The target was the tRNA (guanine-N(7)-)-methyltransferase of Mycoplasma genitalium.

Target sequence: MRLRKVKNALLKINQSPYFYSKDKFAKFTKKQLVLELGCGKGTFLIKEAQKNNNFLFIGIEREPTIVLKAINKINKLDFNLENILLLCTDAKQLDDYFQAESVQKIFINFPDPWPKKRHIQRRLTSPDFLKLFWNLLVKNGLIEFKTDNDKLFEYTLTTLQENSQIFEIIHQITDLNNSEFSFQNSITEYEQRFMELEIPIKKLVIKKII

Starting binder sequence: MTREAREFFEKAQRLIRELRAEDVSDLGPHEERGDLRFEIAEVARRRGLPKRYFAELFAESNGLSVDQLRRLLAALQ

This is the structural model for those sequences.
Amino acid sequence: MRLRKVKNALLKINQSPYFYSKDKFAKFTKKQLVLELGCGKGTFLIKEAQKNNNFLFIGIEREPTIVLKAINKINKLDFNLENILLLCTDAKQLDDYFQAESVQKIFINFPDPWPKKRHIQRRLTSPDFLKLFWNLLVKNGLIEFKTDNDKLFEYTLTTLQENSQIFEIIHQITDLNNSEFSFQNSITEYEQRFMELEIPIKKLVIKKII
Amino acid sequence: MTREAREFFEKAQRLIRELRAEDVSDLGPHEERGDLRFEIAEVARRRGLPKRYFAELFAESNGLSVDQLRRLLAALQ
Repeated sequence: MRLRKVKNALLKINQSPYFYSKDKFAKFTKKQLVLELGCGKGTFLIKEAQKNNNFLFIGIEREPTIVLKAINKINKLDFNLENILLLCTDAKQLDDYFQAESVQKIFINFPDPWPKKRHIQRRLTSPDFLKLFWNLLVKNGLIEFKTDNDKLFEYTLTTLQENSQIFEIIHQITDLNNSEFSFQNSITEYEQRFMELEIPIKKLVIKKII
Repeated sequence: MTREAREFFEKAQRLIRELRAEDVSDLGPHEERGDLRFEIAEVARRRGLPKRYFAELFAESNGLSVDQLRRLLAALQ
């Protein structure tokens, strides 16, 4: 059952003009590159792509069935988006797809917290992932990280402080929706539910400095 | 809060701890897990738990798999 659904999704996403290929990616030579890690059904990605046509937005998602849902959402829009692609891969393989110092910004929205100590290396803000993202980012490129999880936020702060020679924290926000930055946030339906529960969203804006 | 709400909260916390102790190789899709966590928080809210308690259950259930969250939700309803 699950395997058949995955096979069907892979077939359909490979036929889509929004699904990443080297040929499609090569057409965007004039656009700055922005990635969203774990883009889900693409609500945030779509909103960001609408805001700025000077960027190519690429959503990264591991699950083909979720990538298909994002593509279907784009196909149902009543407006045209030409600066958006979806890539079905694990974040640890991003250097197979993008050259060093080619990414302007990486969004990490609500990543899995992996609360068990033996799973810390799976966190998208672990030292190994941060080094991978550092290599991909242009100089002065940004990582924008959002979470509701206090322990993951504190872990991420500690990890960045231990790497302060290559990253600088530009903004540290403990309650995004009640901050001066709330109007710039592309609020998704998922994020609005945090507001209903009165759970603050934490955000870091992180800059590559070397 | 009421005795019934306290017993519900303690049951939910116990179940989350038991589920978290399981070895899981695949969490399942992020958005599906988020939806299930919100459903659990909503059940707790409707049982009369004050905000800090259903928000804590929402936070503690973070990192459970889709299958674990479905089992948790079923046990709490």

All structures and outcomes here reflect a computed picture of the interface, and none was measured at the bench.

## Variant 1: D35I/F38L

The starting binder served as the parent. On its second helix, D35 formed a salt bridge with target R193, and F38 lay against target Y190, R193, F194 and L197. D35I/F38L was predicted to weaken binding. The variant could not be placed reliably, so its contacts were unknown. Losing the charge pair, shrinking the aromatic side chain, or both could have been responsible.

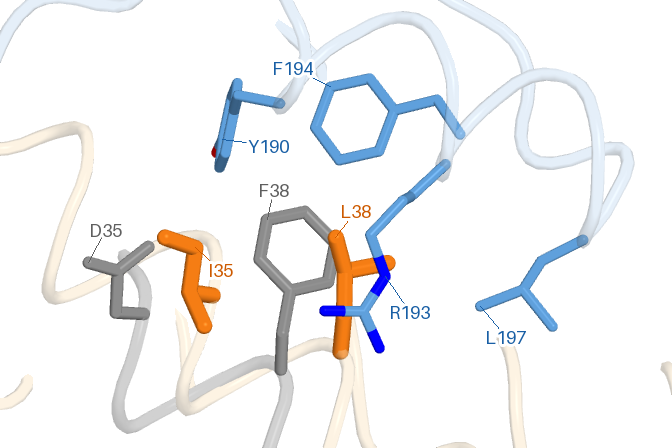
D35I/F38L beside target Y190, R193, F194 and L197, with old side chains in gray, new ones in orange and target residues in blue. The close-ups each come from a single predicted structure, whose polar contacts are dashed; the text counts only contacts that most of the models share.

## Variant 2: F54V/A55M

F54V/A55M altered neighbours on the binder's third helix, where F54 touched target L197 and A55 touched target I199. Computed binding went down sharply, and no dependable bound structure emerged. Methionine may have been too long for the space alanine occupied, although its effect could not be separated from that of the valine.

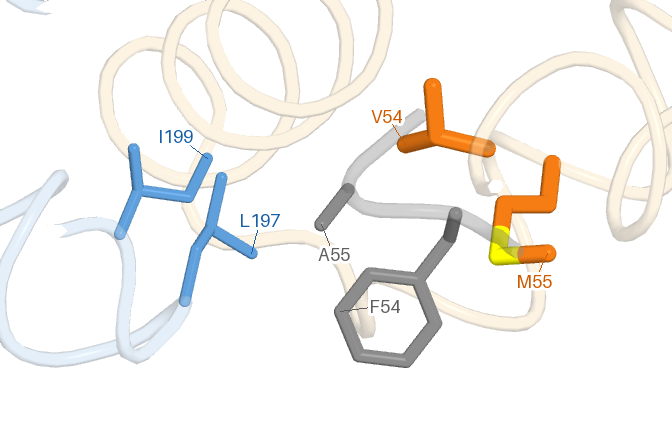
F54V/A55M laid onto the parent's pose, with target L197 and I199.

## Variant 3: E22Y/A55I

Binder E22, on the first helix, made a backbone hydrogen bond to target K116, while A55 rested on target I199. With E22Y/A55I, the modelled interaction got much weaker. The new contacts were uncertain. Both variants that enlarged A55 had now fared badly, suggesting little room beside I199, though each carried a second mutation.

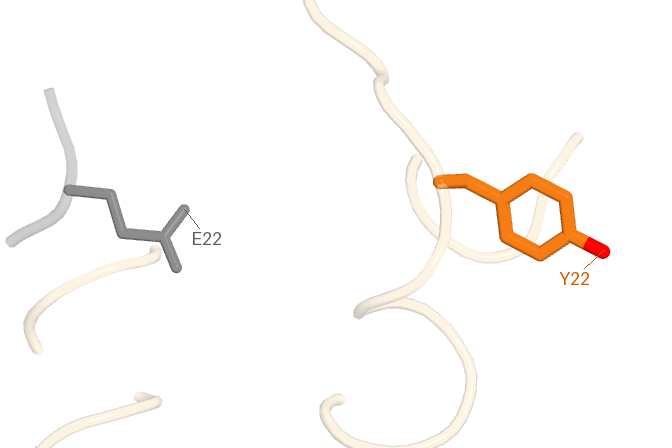
E22Y laid onto the parent's pose, with no target residue near enough to be drawn.

## Variant 4: E31K/N62K

E31K/N62K introduced two lysines. Binder E31, on the second helix, lay against target G40 and K41, holding K41 through a salt bridge and a hydrogen bond to its backbone. Binder loop residue N62 touched target P113. The variant came out far behind in the prediction, with its position unresolved. Reversing the charge opposite K41 plausibly turned attraction into repulsion, and K62 may have added to the cost.

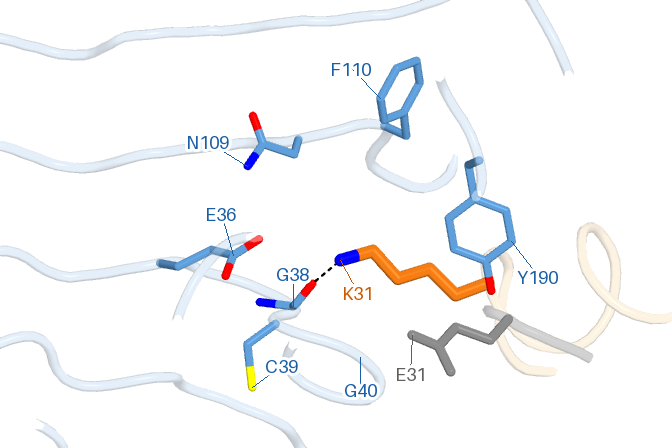
E31K among target residues including C39, G40, F110 and Y190.

## Variant 5: L27V

L27V shortened a binder loop residue that contacted target D112 and W114. Computed binding was essentially unchanged, and the parent was retained. V27 still met W114 but no longer reached D112, which suggested that the D112 contact contributed little from this position.

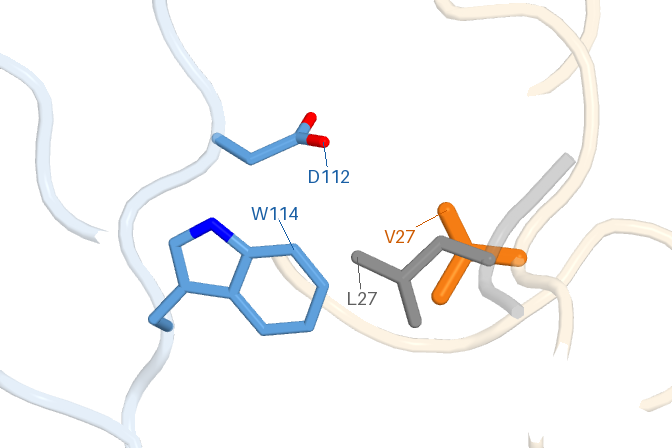
L27V with target D112 and W114.

## Variant 6: A21D/E31Q

A21D/E31Q changed a first-helix alanine that only grazed target K116, together with the glutamate paired with target K41. The combination was expected to reduce affinity, and it gave no trustworthy binding geometry. Glutamine keeps roughly the shape of glutamate without the charge, so a lost salt bridge was a reasonable explanation, though D21 could not be excluded.

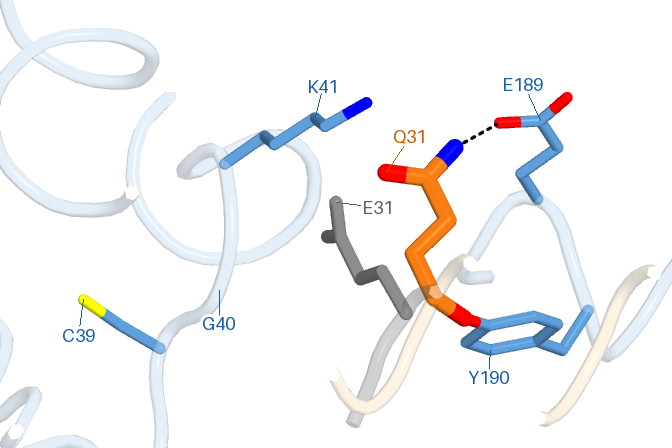
E31Q with target C39, G40, K41, E189 and Y190.

## Variant 7: K51A

On the binder's third helix, K51 lay along target E198 and formed a salt bridge with it. K51A made the modelled interaction weaker. Although the variant's contacts could not be read, this single mutation implied that a long, positive side chain was useful opposite E198.

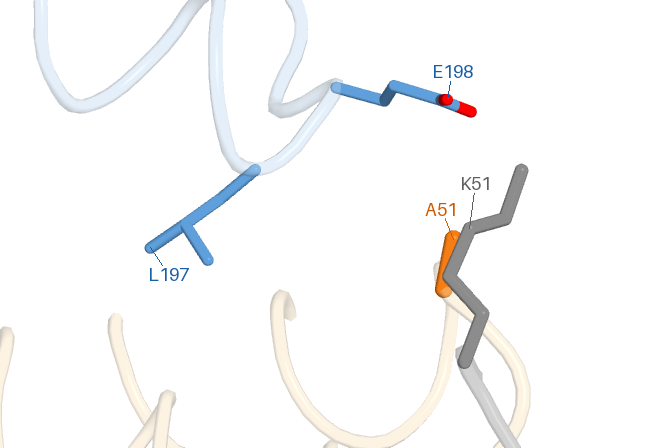
K51A with target L197 and E198.

## Variant 8: E31I/G34A

E31I/G34A fell on the binder's second helix, where E31 engaged target G40 and K41, and G34 scarcely reached target Y190. The pair came out behind in the prediction and left the binder's placement in doubt. Isoleucine cannot pair with a lysine's charge, which again pointed toward a need for an acid at 31. The added methyl group at 34 may also have mattered.

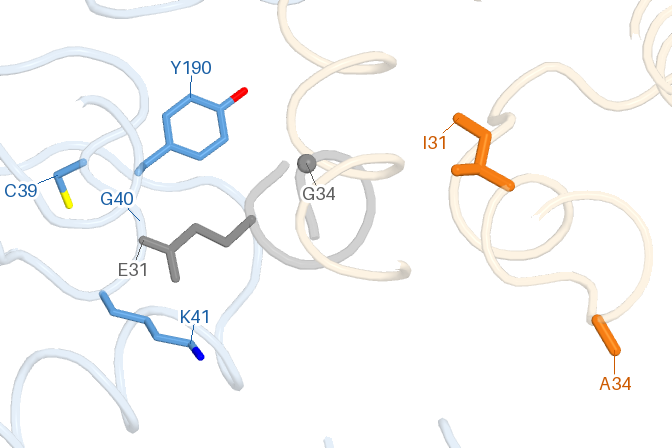
E31I/G34A laid onto the parent's pose, with target C39, G40, K41 and Y190.

## Variant 9: L27K/F58Y

Binder L27 touched target D112 and W114, and F58, on the third helix, sat against target F194 and I199. L27K/F58Y was predicted to weaken binding. No well-defined complex resulted. Each mutation brought a polar group into a largely nonpolar contact, and either might have paid a penalty for shedding water.

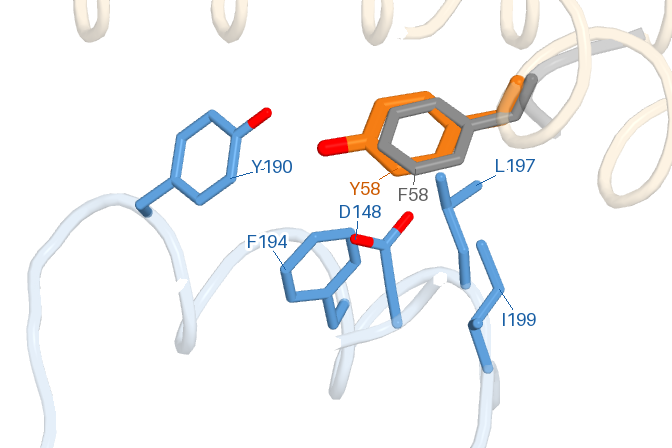
F58Y with target D148, Y190, F194, L197 and I199.

## Variant 10: N62R

N62R replaced only the binder loop asparagine next to target P113. Computed binding went down steeply, with no reliable arrangement to inspect. A long, positive side chain apparently did not suit this site, so N62K could have contributed in variant 4. With acidic target D148 nearby, bulk seemed a likelier cause than charge.

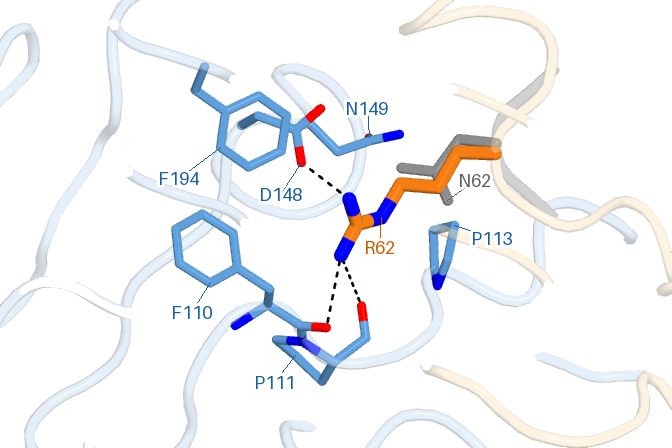
N62R with target F110, P111, P113, D148, N149 and F194.

## Variant 11: R20D/S25D

R20D/S25D put aspartates in the binder's first helix and the following loop. R20 had leaned on target P115 and made a backbone hydrogen bond to target K116, whereas S25 had no consistent partner. The modelled interaction got stronger, and this variant became the parent.

D25 formed salt bridges with target R118 and R122, a hydrogen bond to H119 and a backbone hydrogen bond to R122. D20 kept the bond to K116 but lost the P115 contact. Elsewhere, binder H30 gained a hydrogen bond to target D112 and stopped packing against F110, and binder D26 was no longer close to the like-charged target E63. Better charge matching with the target's basic stretch was the likely reason, although neither mutation was tested alone.

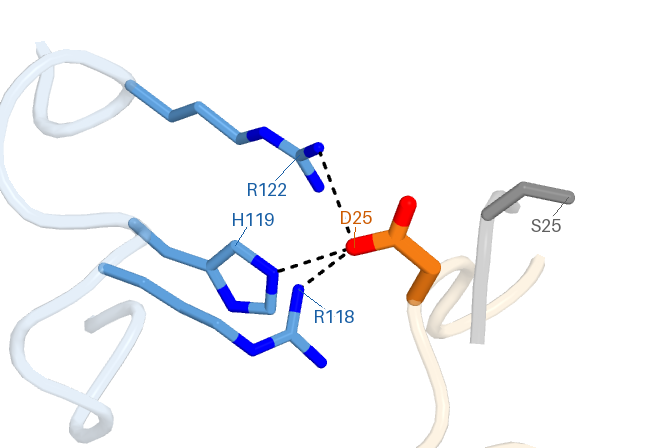
S25D with target R118, H119 and R122.

## Variant 12: E31I/R33M

In the new parent's second helix, E31 formed a salt bridge with target K41, and R33 formed one with target D112. E31I/R33M was expected to reduce affinity greatly. The binding mode was unclear, but neither hydrophobic replacement could sustain a salt bridge, and removing both charge pairs probably explained the drop.

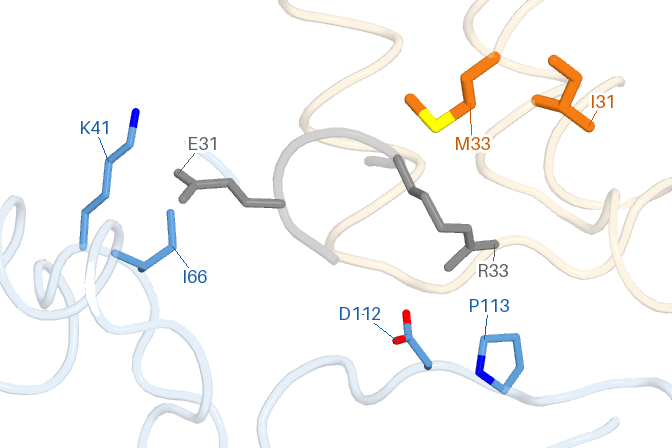
E31I/R33M laid onto the parent's pose, with target K41, I66, D112 and P113.

## Variant 13: K51R/N62D

K51R/N62D exchanged the binder lysine paired with target E198 and the asparagine resting on target P113. It came out ahead in the prediction and was carried forward as the parent.

R51 preserved the packing and salt bridge with E198 and added a hydrogen bond to its backbone. D62 stayed against P113 and gained a hydrogen bond to target N149, despite lying near the like charge of target D148. Either new bond might have supplied the gain. Aspartate is about the size of asparagine, consistent with a preference for short side chains at 62.

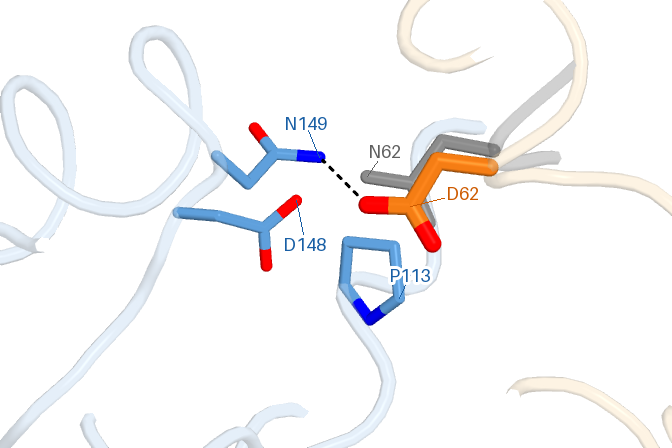
N62D with target P113, D148 and N149.

## Variant 14: D23A/F38P

Binder loop residue D23 made a salt bridge with target R118, and F38 covered target Y190, R193, F194 and L197. D23A/F38P was predicted to weaken binding severely. A23 hardly reached R118, and P38 retained only R193. Binder E31 now touched target I66 and lay near acidic target E189, hinting at a shifted interface. The lost salt bridge, the lost aromatic packing and proline's tendency to disrupt helices could all have contributed.

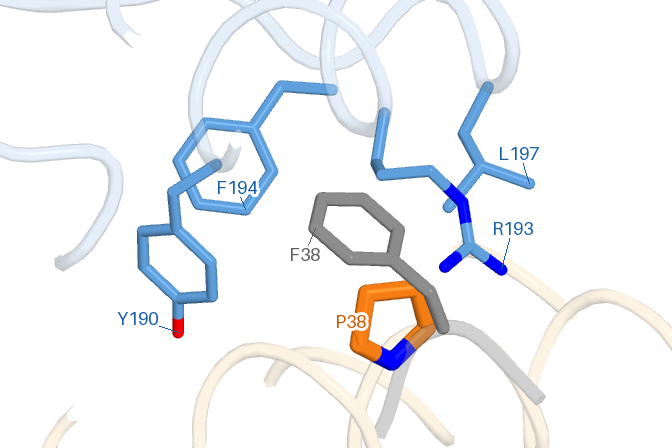
F38P with target Y190, R193, F194 and L197.

## Variant 15: F54A

F54A removed the third-helix ring that lay against target L197. The mutation was expected to enhance affinity, and it was kept. A54 made only glancing contact with L197. Farther away, binder D20 and D23 gained salt bridges with target K116, and D23 gained a backbone hydrogen bond to target R118. Binder E22, L27 and R37 lost their contacts with target K116, D112 and D148, respectively.

The local contacts did not explain the gain, though removing the ring may have let the binder settle differently. Since a small residue was acceptable at 54, A55M became the likelier source of the loss in variant 2.

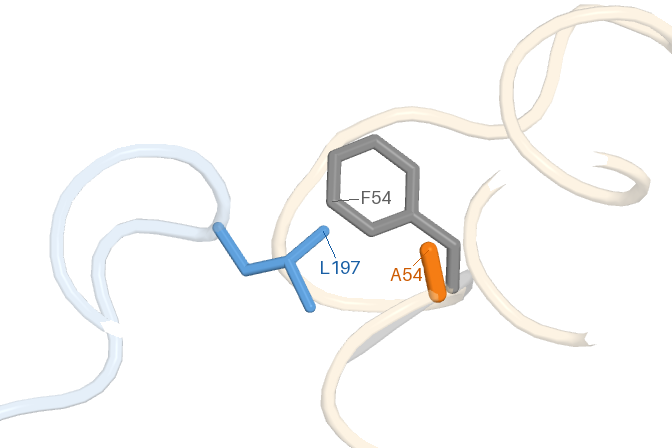
F54A with target L197.

## What the predictions favored

The best design was variant 15, carrying R20D/S25D/K51R/F54A/N62D. It came out far ahead of the starting binder in the prediction, and its interface was modelled with confidence.

Final binder sequence: MTREAREFFEKAQRLIRELDAEDVDDLGPHEERGDLRFEIAEVARRRGLPRRYAAELFAESDGLSVDQLRRLLAALQ

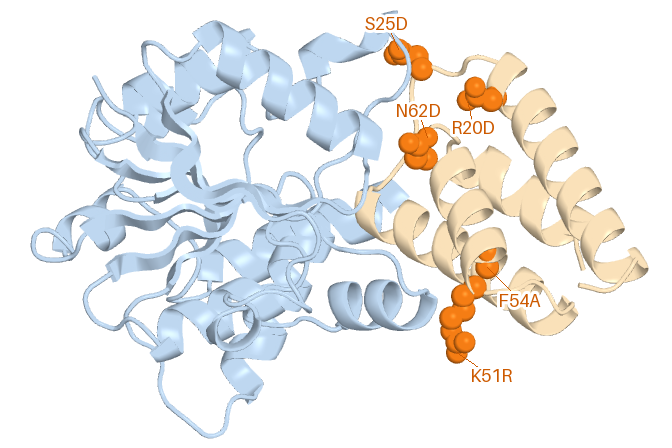
The final complex, with the target in pale blue, the binder in pale orange and side chains that differ from the start as orange spheres.

The predictions favored acidic binder residues at 20, 23 and 25, facing target K116, R118 and R122. Along the binder's second helix, they favored keeping complementary charges: E31 for target K41, R33 for target D112, and D35 for target R193, which binder E42 also engaged in the final model. Binder H30 hydrogen-bonded to target D112 and the backbone of F110.

The main nonpolar contact placed binder F38 and F58 on the target surface formed by Y190, F194, L197 and I199, with alanine preferred at binder positions 54 and 55. Leucine and valine served about equally at 27, against target W114. Position 51 suited a long, basic residue near target E198, and position 62 a short, polar one beside target P113 and N149.

The predictions disfavored alanine at 51 and arginine at 62, each tested alone. On the less direct evidence of paired mutations, they also argued against removing the acid at 31, replacing the ring at 38, enlarging 55, and adding polar groups at 27 and 58.